The binder, a nanobody, covered a largely helical face of holo-[acyl-carrier-protein] synthase from Deferribacter, together with an adjoining strand and loop. All structures and binding effects described here are computed estimates that experiments would have to confirm.

Target sequence: MLGCDIIEISRIKKAYLKYGEKFLDKILSNTEKKIFMEKEGSKYFYLAGRFAAKEAVVKCEDKKILSYTNIEILNSKTGKPFVKIKGVVRDDLKISISHSKDYAIAVCAKL

Starting binder sequence: QVQLQESGGGLVQPGGSLRLSCAASGTDFSDFGAGWYRQAPGKERELVASISHSGELDYAESVEGRFTISRDNVKNTLYLQMNSLKPEDTAMYYCRDRFLDSWGQGTQVTVSS

Predicted complex (target, then binder):
């Protein structure tokens, strides 16, 4: 099963400016918010990447009802992203995130 | 505060049609996507139809070809046109705003002769 998503970074920035902390509370887990708060020039890239990654996971989990905050996209010590759902690491879900100047894209594969 | 209000449910004979509406305040359905879900007695809530943030449509296999999801961005209203209704479609129908993960109160659809 594959899922992918692409989003304009500017739409994420607009949503953050429109909704503020409410946006972060609905999209990011507490762990992910800590990481977001440490960023300056790359924070919208991070946020857009996480949004696209979570949308890709939802598509991989085929019609399951998932909240964004129940999906965590974290990095291992080697920097590779991995997925936790409701606190459980999902080794069967592989994720890749990429950015250009204007876009974030993510792919999720369920193996 | 996000508020979602479903309407348009009712009792209909098999083969009939209904149009559900969901009016939203405190959120914008076009920003991050929305969907219709249903829950029959004794069953888990399931996806019926959704519109993604990019406008991509998704339908449950059981309703594909019979149901049409749409949204009116001016009215900030989500619709579900339900045609060729079957007894299996009997359920409480809920709209959901994807961004704030909010649900409406539901509207009952009952399909029986």
């Amino acid at each position: 099963m594959l899922g992918c998503d692409i989003i304009e970074i500017s739409r994420i920035k607009k949503a953050y400016l429109k909704y503020g902390e409410k946006f972060l509370d609905k999209i990011l887990s507490n762990t992910e918010k800590k990481i977001f708060m440490e960023k300056e020039g790359s924070k919208y890239f991070y946020l857009a990447g996480r949004f696209a990654a979570k949308e890709a996971v939802v598509k991989c989990e085929d019609k399951k009802i998932l909240s964004y905050t129940n999906i965590e996209i974290l990095n291992s010590k080697t920097g590779k992203p991995f997925v936790k759902i409701k606190g459980v690491v999902r080794d069967d879900l592989k994720i890749s995130i990429s950015h250009s100047k204007d876009y974030a894209i993510a792919v999720c594969a369920k193996l | 505060q996000v508020q979602l209000q479903e309407s348009g449910g009712g009792l209909v004979q098999p083969g009939g049609s209904l149009r559900l509406s969901c009016a939203a305040s405190g959120t914008d359905f076009s920003d991050f996507g929305a969907g219709w879900y249903r829950q029959a007695p004794g069953k888990e809530r399931e996806l019926v139809a959704s519109i993604s943030h990019s406008g991509e449509l998704d339908y449950a296999e059981s309703v594909e070809g019979r149901f049409t999801i749409s949204r009116d961005n001016v009215k900030n209203t989500l619709y579900l046109q339900m045609n060729s209704l079957k007894p299996e479609d009997t359920a409480m129908y809920y709209c959901r705003d994807r961004f704030l993960d909010s649900w409406g109160q539901g509207t009952q659809v009952t399909v029986s002769s």

Residues are numbered sequentially along each chain, not by an antibody scheme. On the target, Y19, F23 and F51 offered aromatic surface among charged residues such as D5, R11, K26, E55 and K59. The starting design served as the first lead.

F99→V altered a CDR3 residue that packed against target Y19 and F23. The binder was predicted to end up binding about as well as before, and the mutation was not kept. Valine retained both contacts, suggesting that an aromatic ring was unnecessary here. Binder F32 gained contact with target R11 and I12, while D31 lost its bonds to target K18 and Y19.

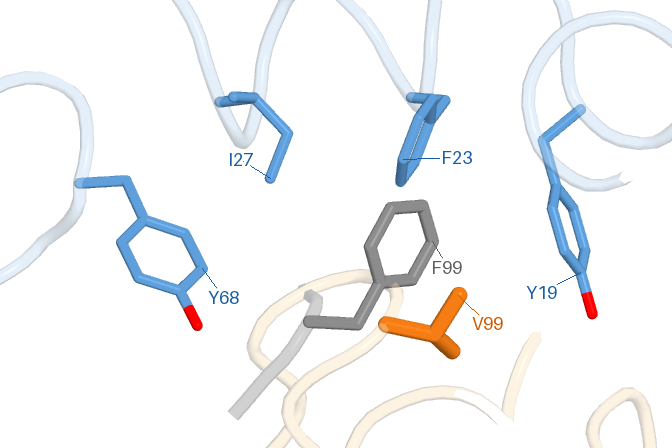
F99→V is shown beside target Y19 and F23, with the old side chain in gray, the new one in orange and target residues in blue. Dashes in these pictures mark polar contacts in a single prediction; the discussion ignores those that don't recur across predictions.

R96→L replaced a CDR3 arginine that only grazed target I65, L66 and S67. The predicted consequence was preserved binding, and the lead stayed unchanged. Leucine made no lasting contact with the target, so the exchange probably involved little of the interface.

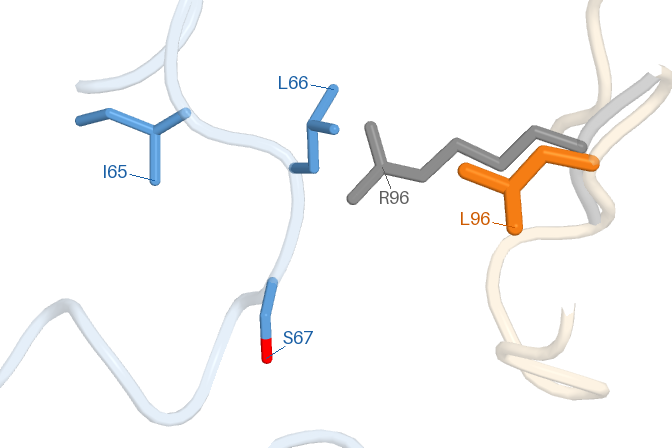
R96→L is shown near target I65, L66 and S67.

F99→L again replaced the phenylalanine lying against target Y19 and F23. The computed verdict was beneficial, and this variant became the current lead. Leucine held both contacts, and binder F32 added target R11 and I12, although D31 and H53 lost polar bonds. Valine had produced similar changes, so the contacts do not explain the advantage; leucine's longer reach may have fitted the aromatic pair better.

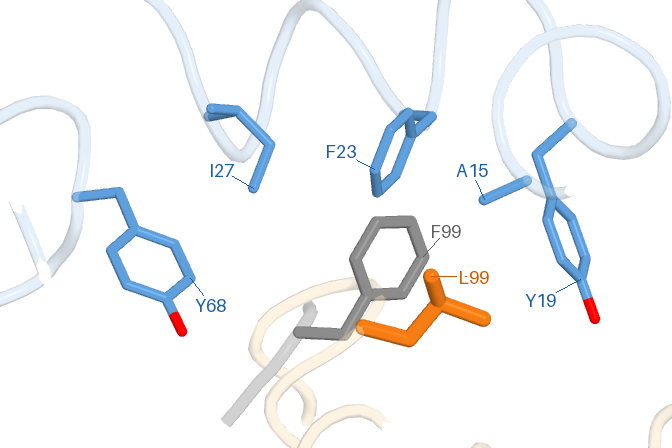
F99→L is shown with target A15, Y19 and F23.

H53→I removed a CDR2 histidine that hydrogen-bonded to target D5, packed against D5, I7 and F51, and bonded to R11 through its backbone. The binder ended up with far worse predicted binding, and the variant was dropped. No reliable complex could be modelled. Isoleucine cannot bond to D5, and its branching close to the backbone may have suited the site poorly.

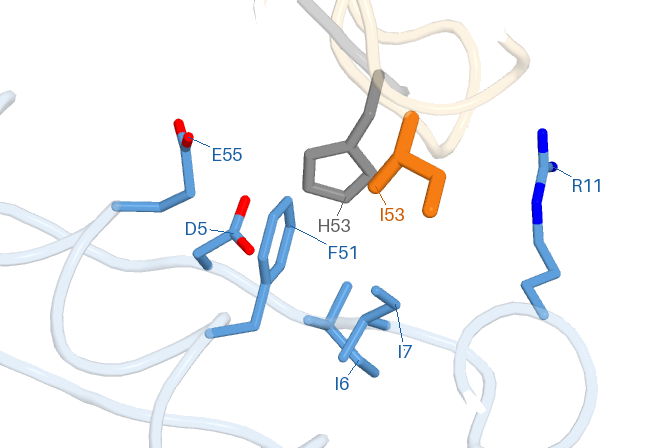
H53→I is shown with target D5, I7, R11 and F51.

D31→N/Y59→I/D101→N changed one residue in each CDR. The backbones of D31 and Y59 bonded to target R11 and K63, respectively, while D101 brushed K26 and S67. The predicted consequence was greatly weakened binding, and the current lead stood. The binder's placement became uncertain. Removing acidic groups near a lysine-rich surface may have hurt, but no single mutation could be blamed.

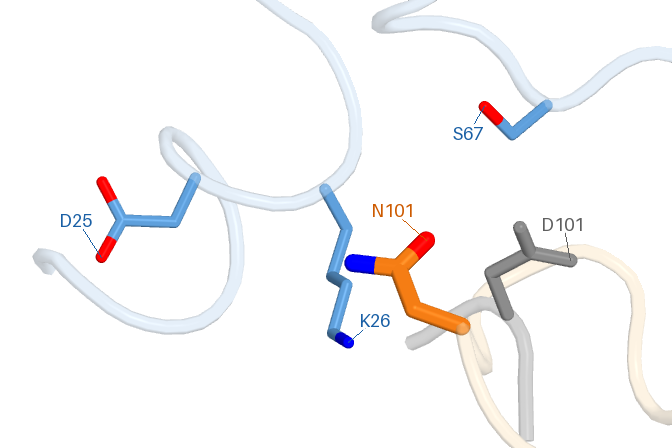
D101→N is laid onto the earlier design's pose near target K26 and S67.

R98→E reversed the charge of a CDR3 residue that formed a salt bridge with target E55 and packed against Y68. The computed verdict was detrimental, and the mutation was set aside. Glutamate kept only marginal contact with Y68, and binder F32 and L100 lost target F23 and K26, respectively. In this pose, replacing a partner of E55 with a like charge was the probable cost.

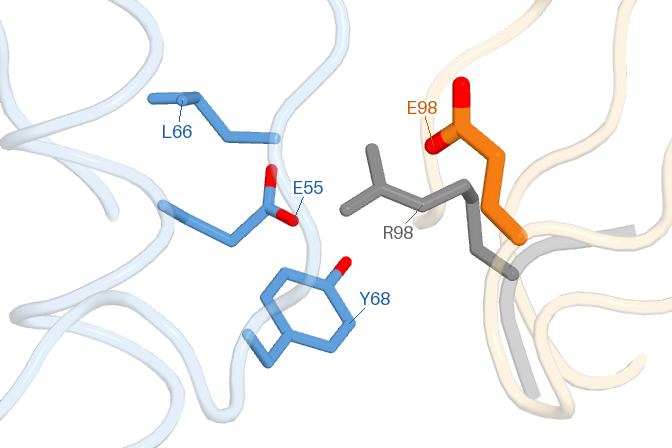
R98→E is shown with target E55, L66 and Y68.

F32→Y/Y59→R/R98→L altered the CDR1 phenylalanine nestled among target I7, R11, I12, A15, F23 and F51, along with the residues bonded to target K63 and E55. The binder was predicted to end up binding worse, and the variant was rejected. Y32 retained only F51, and neither R59 nor L98 engaged the target steadily. A hydroxyl in a mostly nonpolar site and the lost salt bridge were both plausible causes.

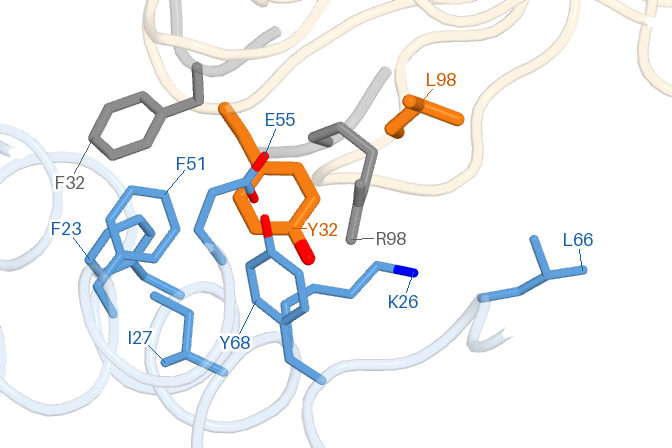
F32→Y and R98→L are shown with target F23, F51, E55 and Y68.

H53→M/E56→N/L100→H changed the histidine beside target D5, I7 and F51, a CDR2 glutamate paired with target K59, and a CDR3 leucine resting on target Y19, K22, F23 and K26. The predicted consequence was strengthened binding, and this variant became the current lead.

The pose shifted. M53 packed against target R11, I12, F23 and F51, taking over much of the site formerly held by binder F32. N56 hydrogen-bonded to target D5, E55 and K59, and H100 lay against Y19 and K22. Binder D31 regained its bonds to target K18 and Y19. Flexible methionine plausibly suited the hydrophobic site, while a neutral amide could bond to acidic and basic neighbours alike, but the contributions were not separated.

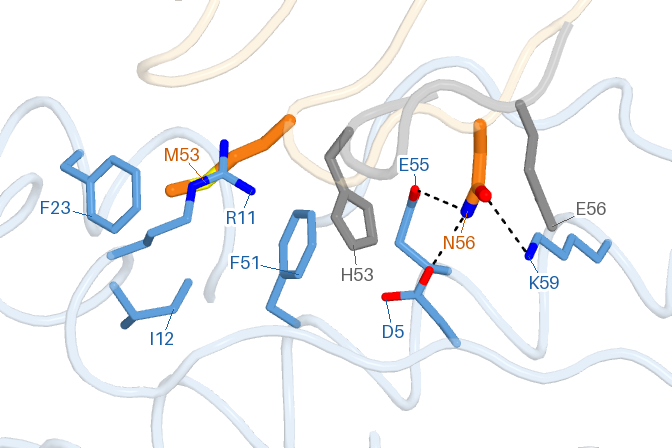
H53→M and E56→N are shown with target D5, I12, F23, F51, E55 and K59.

F32→I replaced the CDR1 ring, which now packed against target F23, K26, I27 and Y68. The computed verdict was strongly detrimental, and phenylalanine was retained. Isoleucine reached F23 and K26 but lost I27 and Y68, suggesting that the broad ring was needed to span this patch.

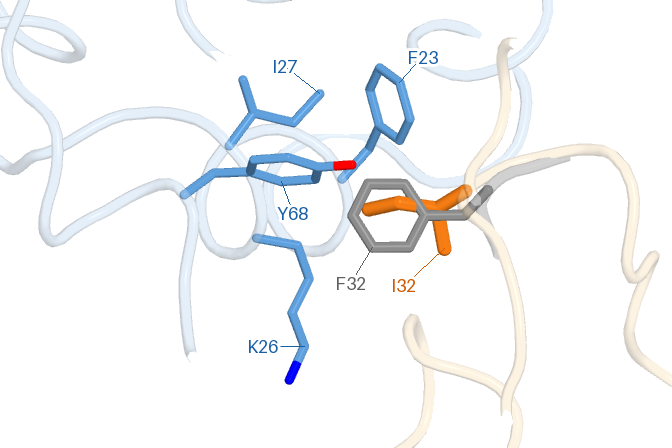
F32→I is shown with target F23, K26, I27 and Y68.

S52→A/M53→T/S54→R rewrote the middle of CDR2. S52 bonded to target E55, M53 occupied the site around I12, F23 and F51, and S54 bonded to D5 and E55 while touching F51. The binder ended up with far worse predicted binding, and the set was discarded. The model gave no dependable arrangement of the two proteins. Lost serine hydroxyls, a shorter residue at 53 or a bulky arginine could each have contributed.

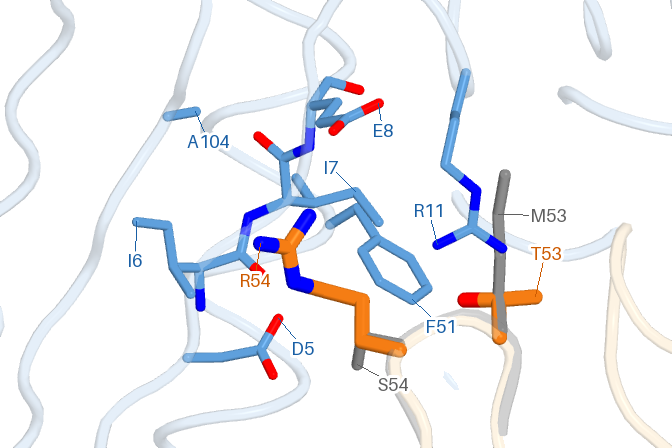
M53→T and S54→R are laid onto the earlier design's pose near target D5, R11 and F51.

L99→K put a charge in place of the CDR3 leucine packed against target Y19, K22 and F23. The predicted consequence was severely weakened binding, so leucine stayed. No clear binding mode emerged. A positive charge was probably unwelcome against aromatic surface bordered by target lysines.

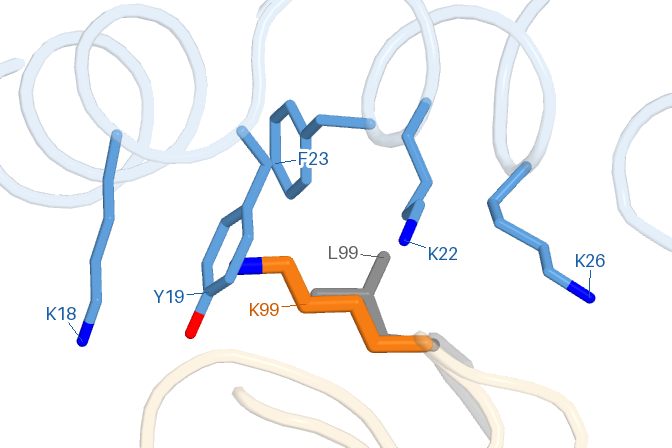
L99→K is laid onto the earlier design's pose beside target Y19, K22, F23 and K26.

D58→R reversed the charge of a CDR2 residue that by then made only slight contact with target K63. The computed verdict was beneficial, and the variant became the current lead. Arginine hydrogen-bonded to the backbone of target I65. Its length likely let it reach the loop's main chain, where it could donate a bond that aspartate could not.

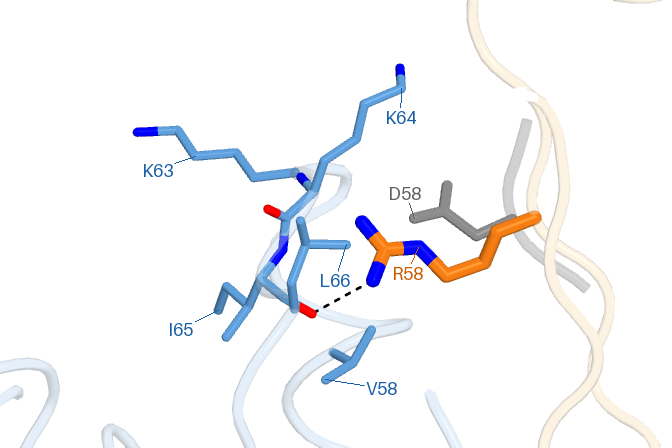
D58→R is shown beside target K63, K64, I65 and L66.

D28→N/S30→K/S52→T/R98→E spanned all three CDRs. D28 lay at the fringe of target K18 and Y19, the S30 backbone bonded to target R11, and S52 bonded to E55. R98 bonded to target K26 through its own backbone and also to the main chain of L66. The binder was predicted to end up binding better, and this variant became the current lead.

N28 stayed peripheral, K30 kept the backbone bond, and T52 added packing against target E55 to its hydrogen bond. E98 kept only the bond to K26. Because R98 had already lost its salt bridge with target E55, reversing its charge probably cost less than before. None of these mutations could be credited individually.

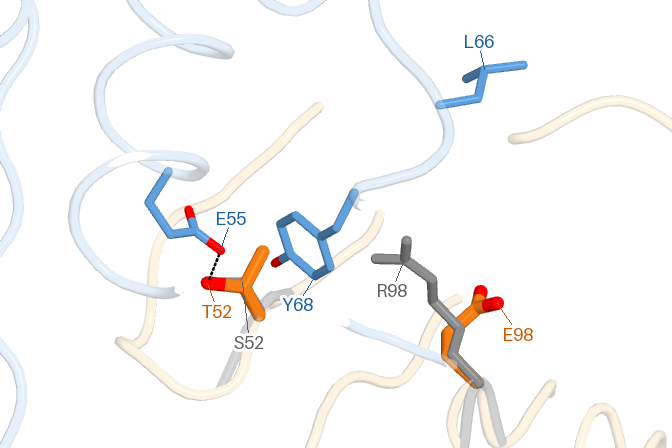
S52→T and R98→E are shown with target E55, L66 and Y68.

M53→L/N56→E/L99→F/H100→L replaced the methionine against target I12, F23 and F51, the asparagine bonded to D5, E55 and K59, and the CDR3 pair resting on Y19 and K22. The predicted consequence was greatly weakened binding, and the current lead stood. The binder could not be placed reliably. Although positions 56, 99 and 100 merely reverted to their starting residues, those may not have suited the shifted pose, particularly a glutamate near target D5 and E55.

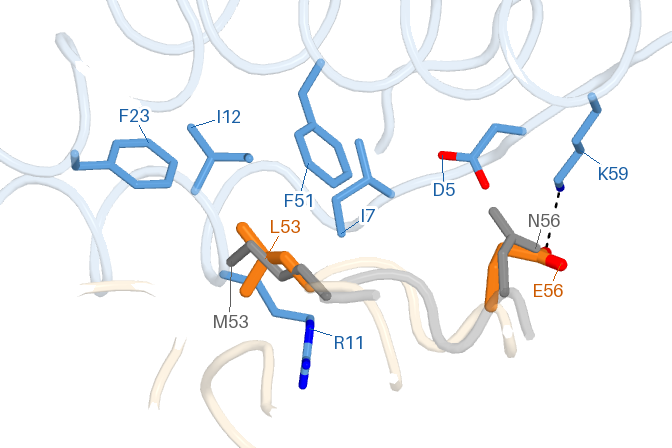
M53→L and N56→E are shown with target D5, I12, F23, F51 and K59.

S54→I/R58→S/L99→N removed the serine bonded to target D5, the arginine now packed against K63 and bonded to its backbone, and the leucine on Y19, K22 and F23. The computed verdict was strongly detrimental, and the variant was dropped. No trustworthy pose was obtained. Each mutation gave up a feature that seemed to suit its site: a hydroxyl, long reach or nonpolar surface.

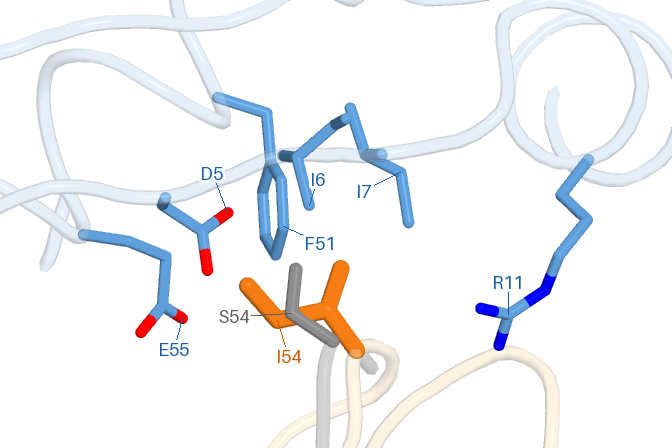
S54→I is laid onto the earlier design's pose near target D5, F51 and E55.

F32→L/T52→N/L57→Q changed the ring spanning target F23, K26, I27 and Y68, the threonine against E55, and a CDR2 leucine whose backbone bonded to target K63. The binder ended up with far worse predicted binding, and the set was not kept. N52 bonded to target E55 and Y68, but L32 lost F23 and Y68, and Q57 had no stable contact. This was consistent with a need for phenylalanine at 32, without isolating it.

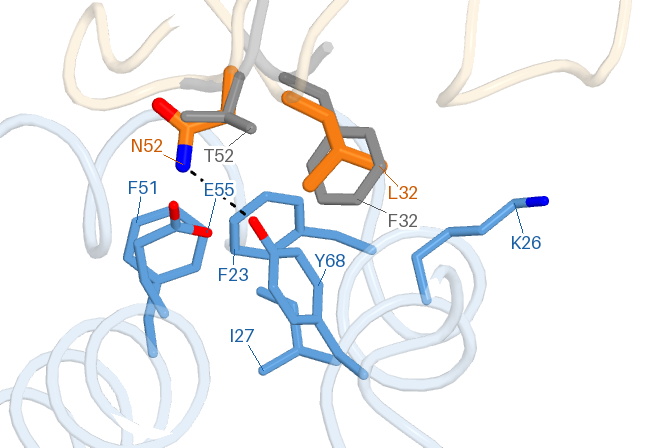
F32→L and T52→N are shown with target F23, K26, I27, E55 and Y68.

L99→R replaced the leucine against target Y19, K22 and F23. The predicted consequence was severely weakened binding, and the mutation was rejected. Arginine touched only Y19, and binder D31 lost its hold on target K18 and Y19. As with lysine, positive charge appeared to suit this site poorly.

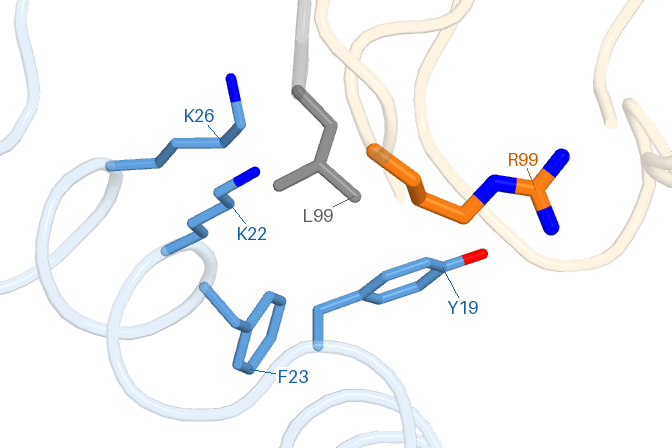
L99→R is shown with target Y19, K22, F23 and K26.

The best design overall carried D28→N/S30→K/S52→T/H53→M/E56→N/D58→R/R98→E/F99→L/L100→H. It was predicted to bind far better than the starting design, with a confidently modelled interface.

Final binder sequence: QVQLQESGGGLVQPGGSLRLSCAASGTNFKDFGAGWYRQAPGKERELVASITMSGNLRYAESVEGRFTISRDNVKNTLYLQMNSLKPEDTAMYYCRDELHDSWGQGTQVTVSS

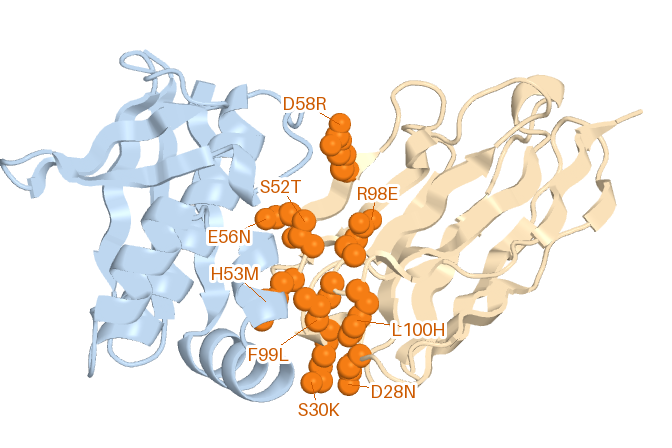
The final complex is shown with the target in pale blue, the binder in pale orange and side chains that differ from the start as orange spheres.

The predictions favored a hydrophobic core around target F23, approached from all three CDRs. It consisted of phenylalanine at binder position 32 reaching target I27 and Y68, flexible methionine at 53 against I12 and F51, and leucine at 99 against Y19. Around this core they favored small, neutral hydrogen-bonding residues at 52, 54 and 56 facing target D5, E55 and K59, and a long arginine at 58 reaching the backbone of the K63 loop. Binder D31 and D101 supplied salt bridges to target K18 and K26. Support for the choices at 31, 52, 53, 54, 56 and 101 rested largely on modelled contacts and combined mutations.

The predictions argued against positive charge at 99, aliphatic replacements for F32, and isoleucine or, less certainly, threonine at 53. Glutamate at 98 was disfavored where it broke a salt bridge with target E55 but was accommodated after the pose shifted, so the preferred charge there appeared to depend on the pose.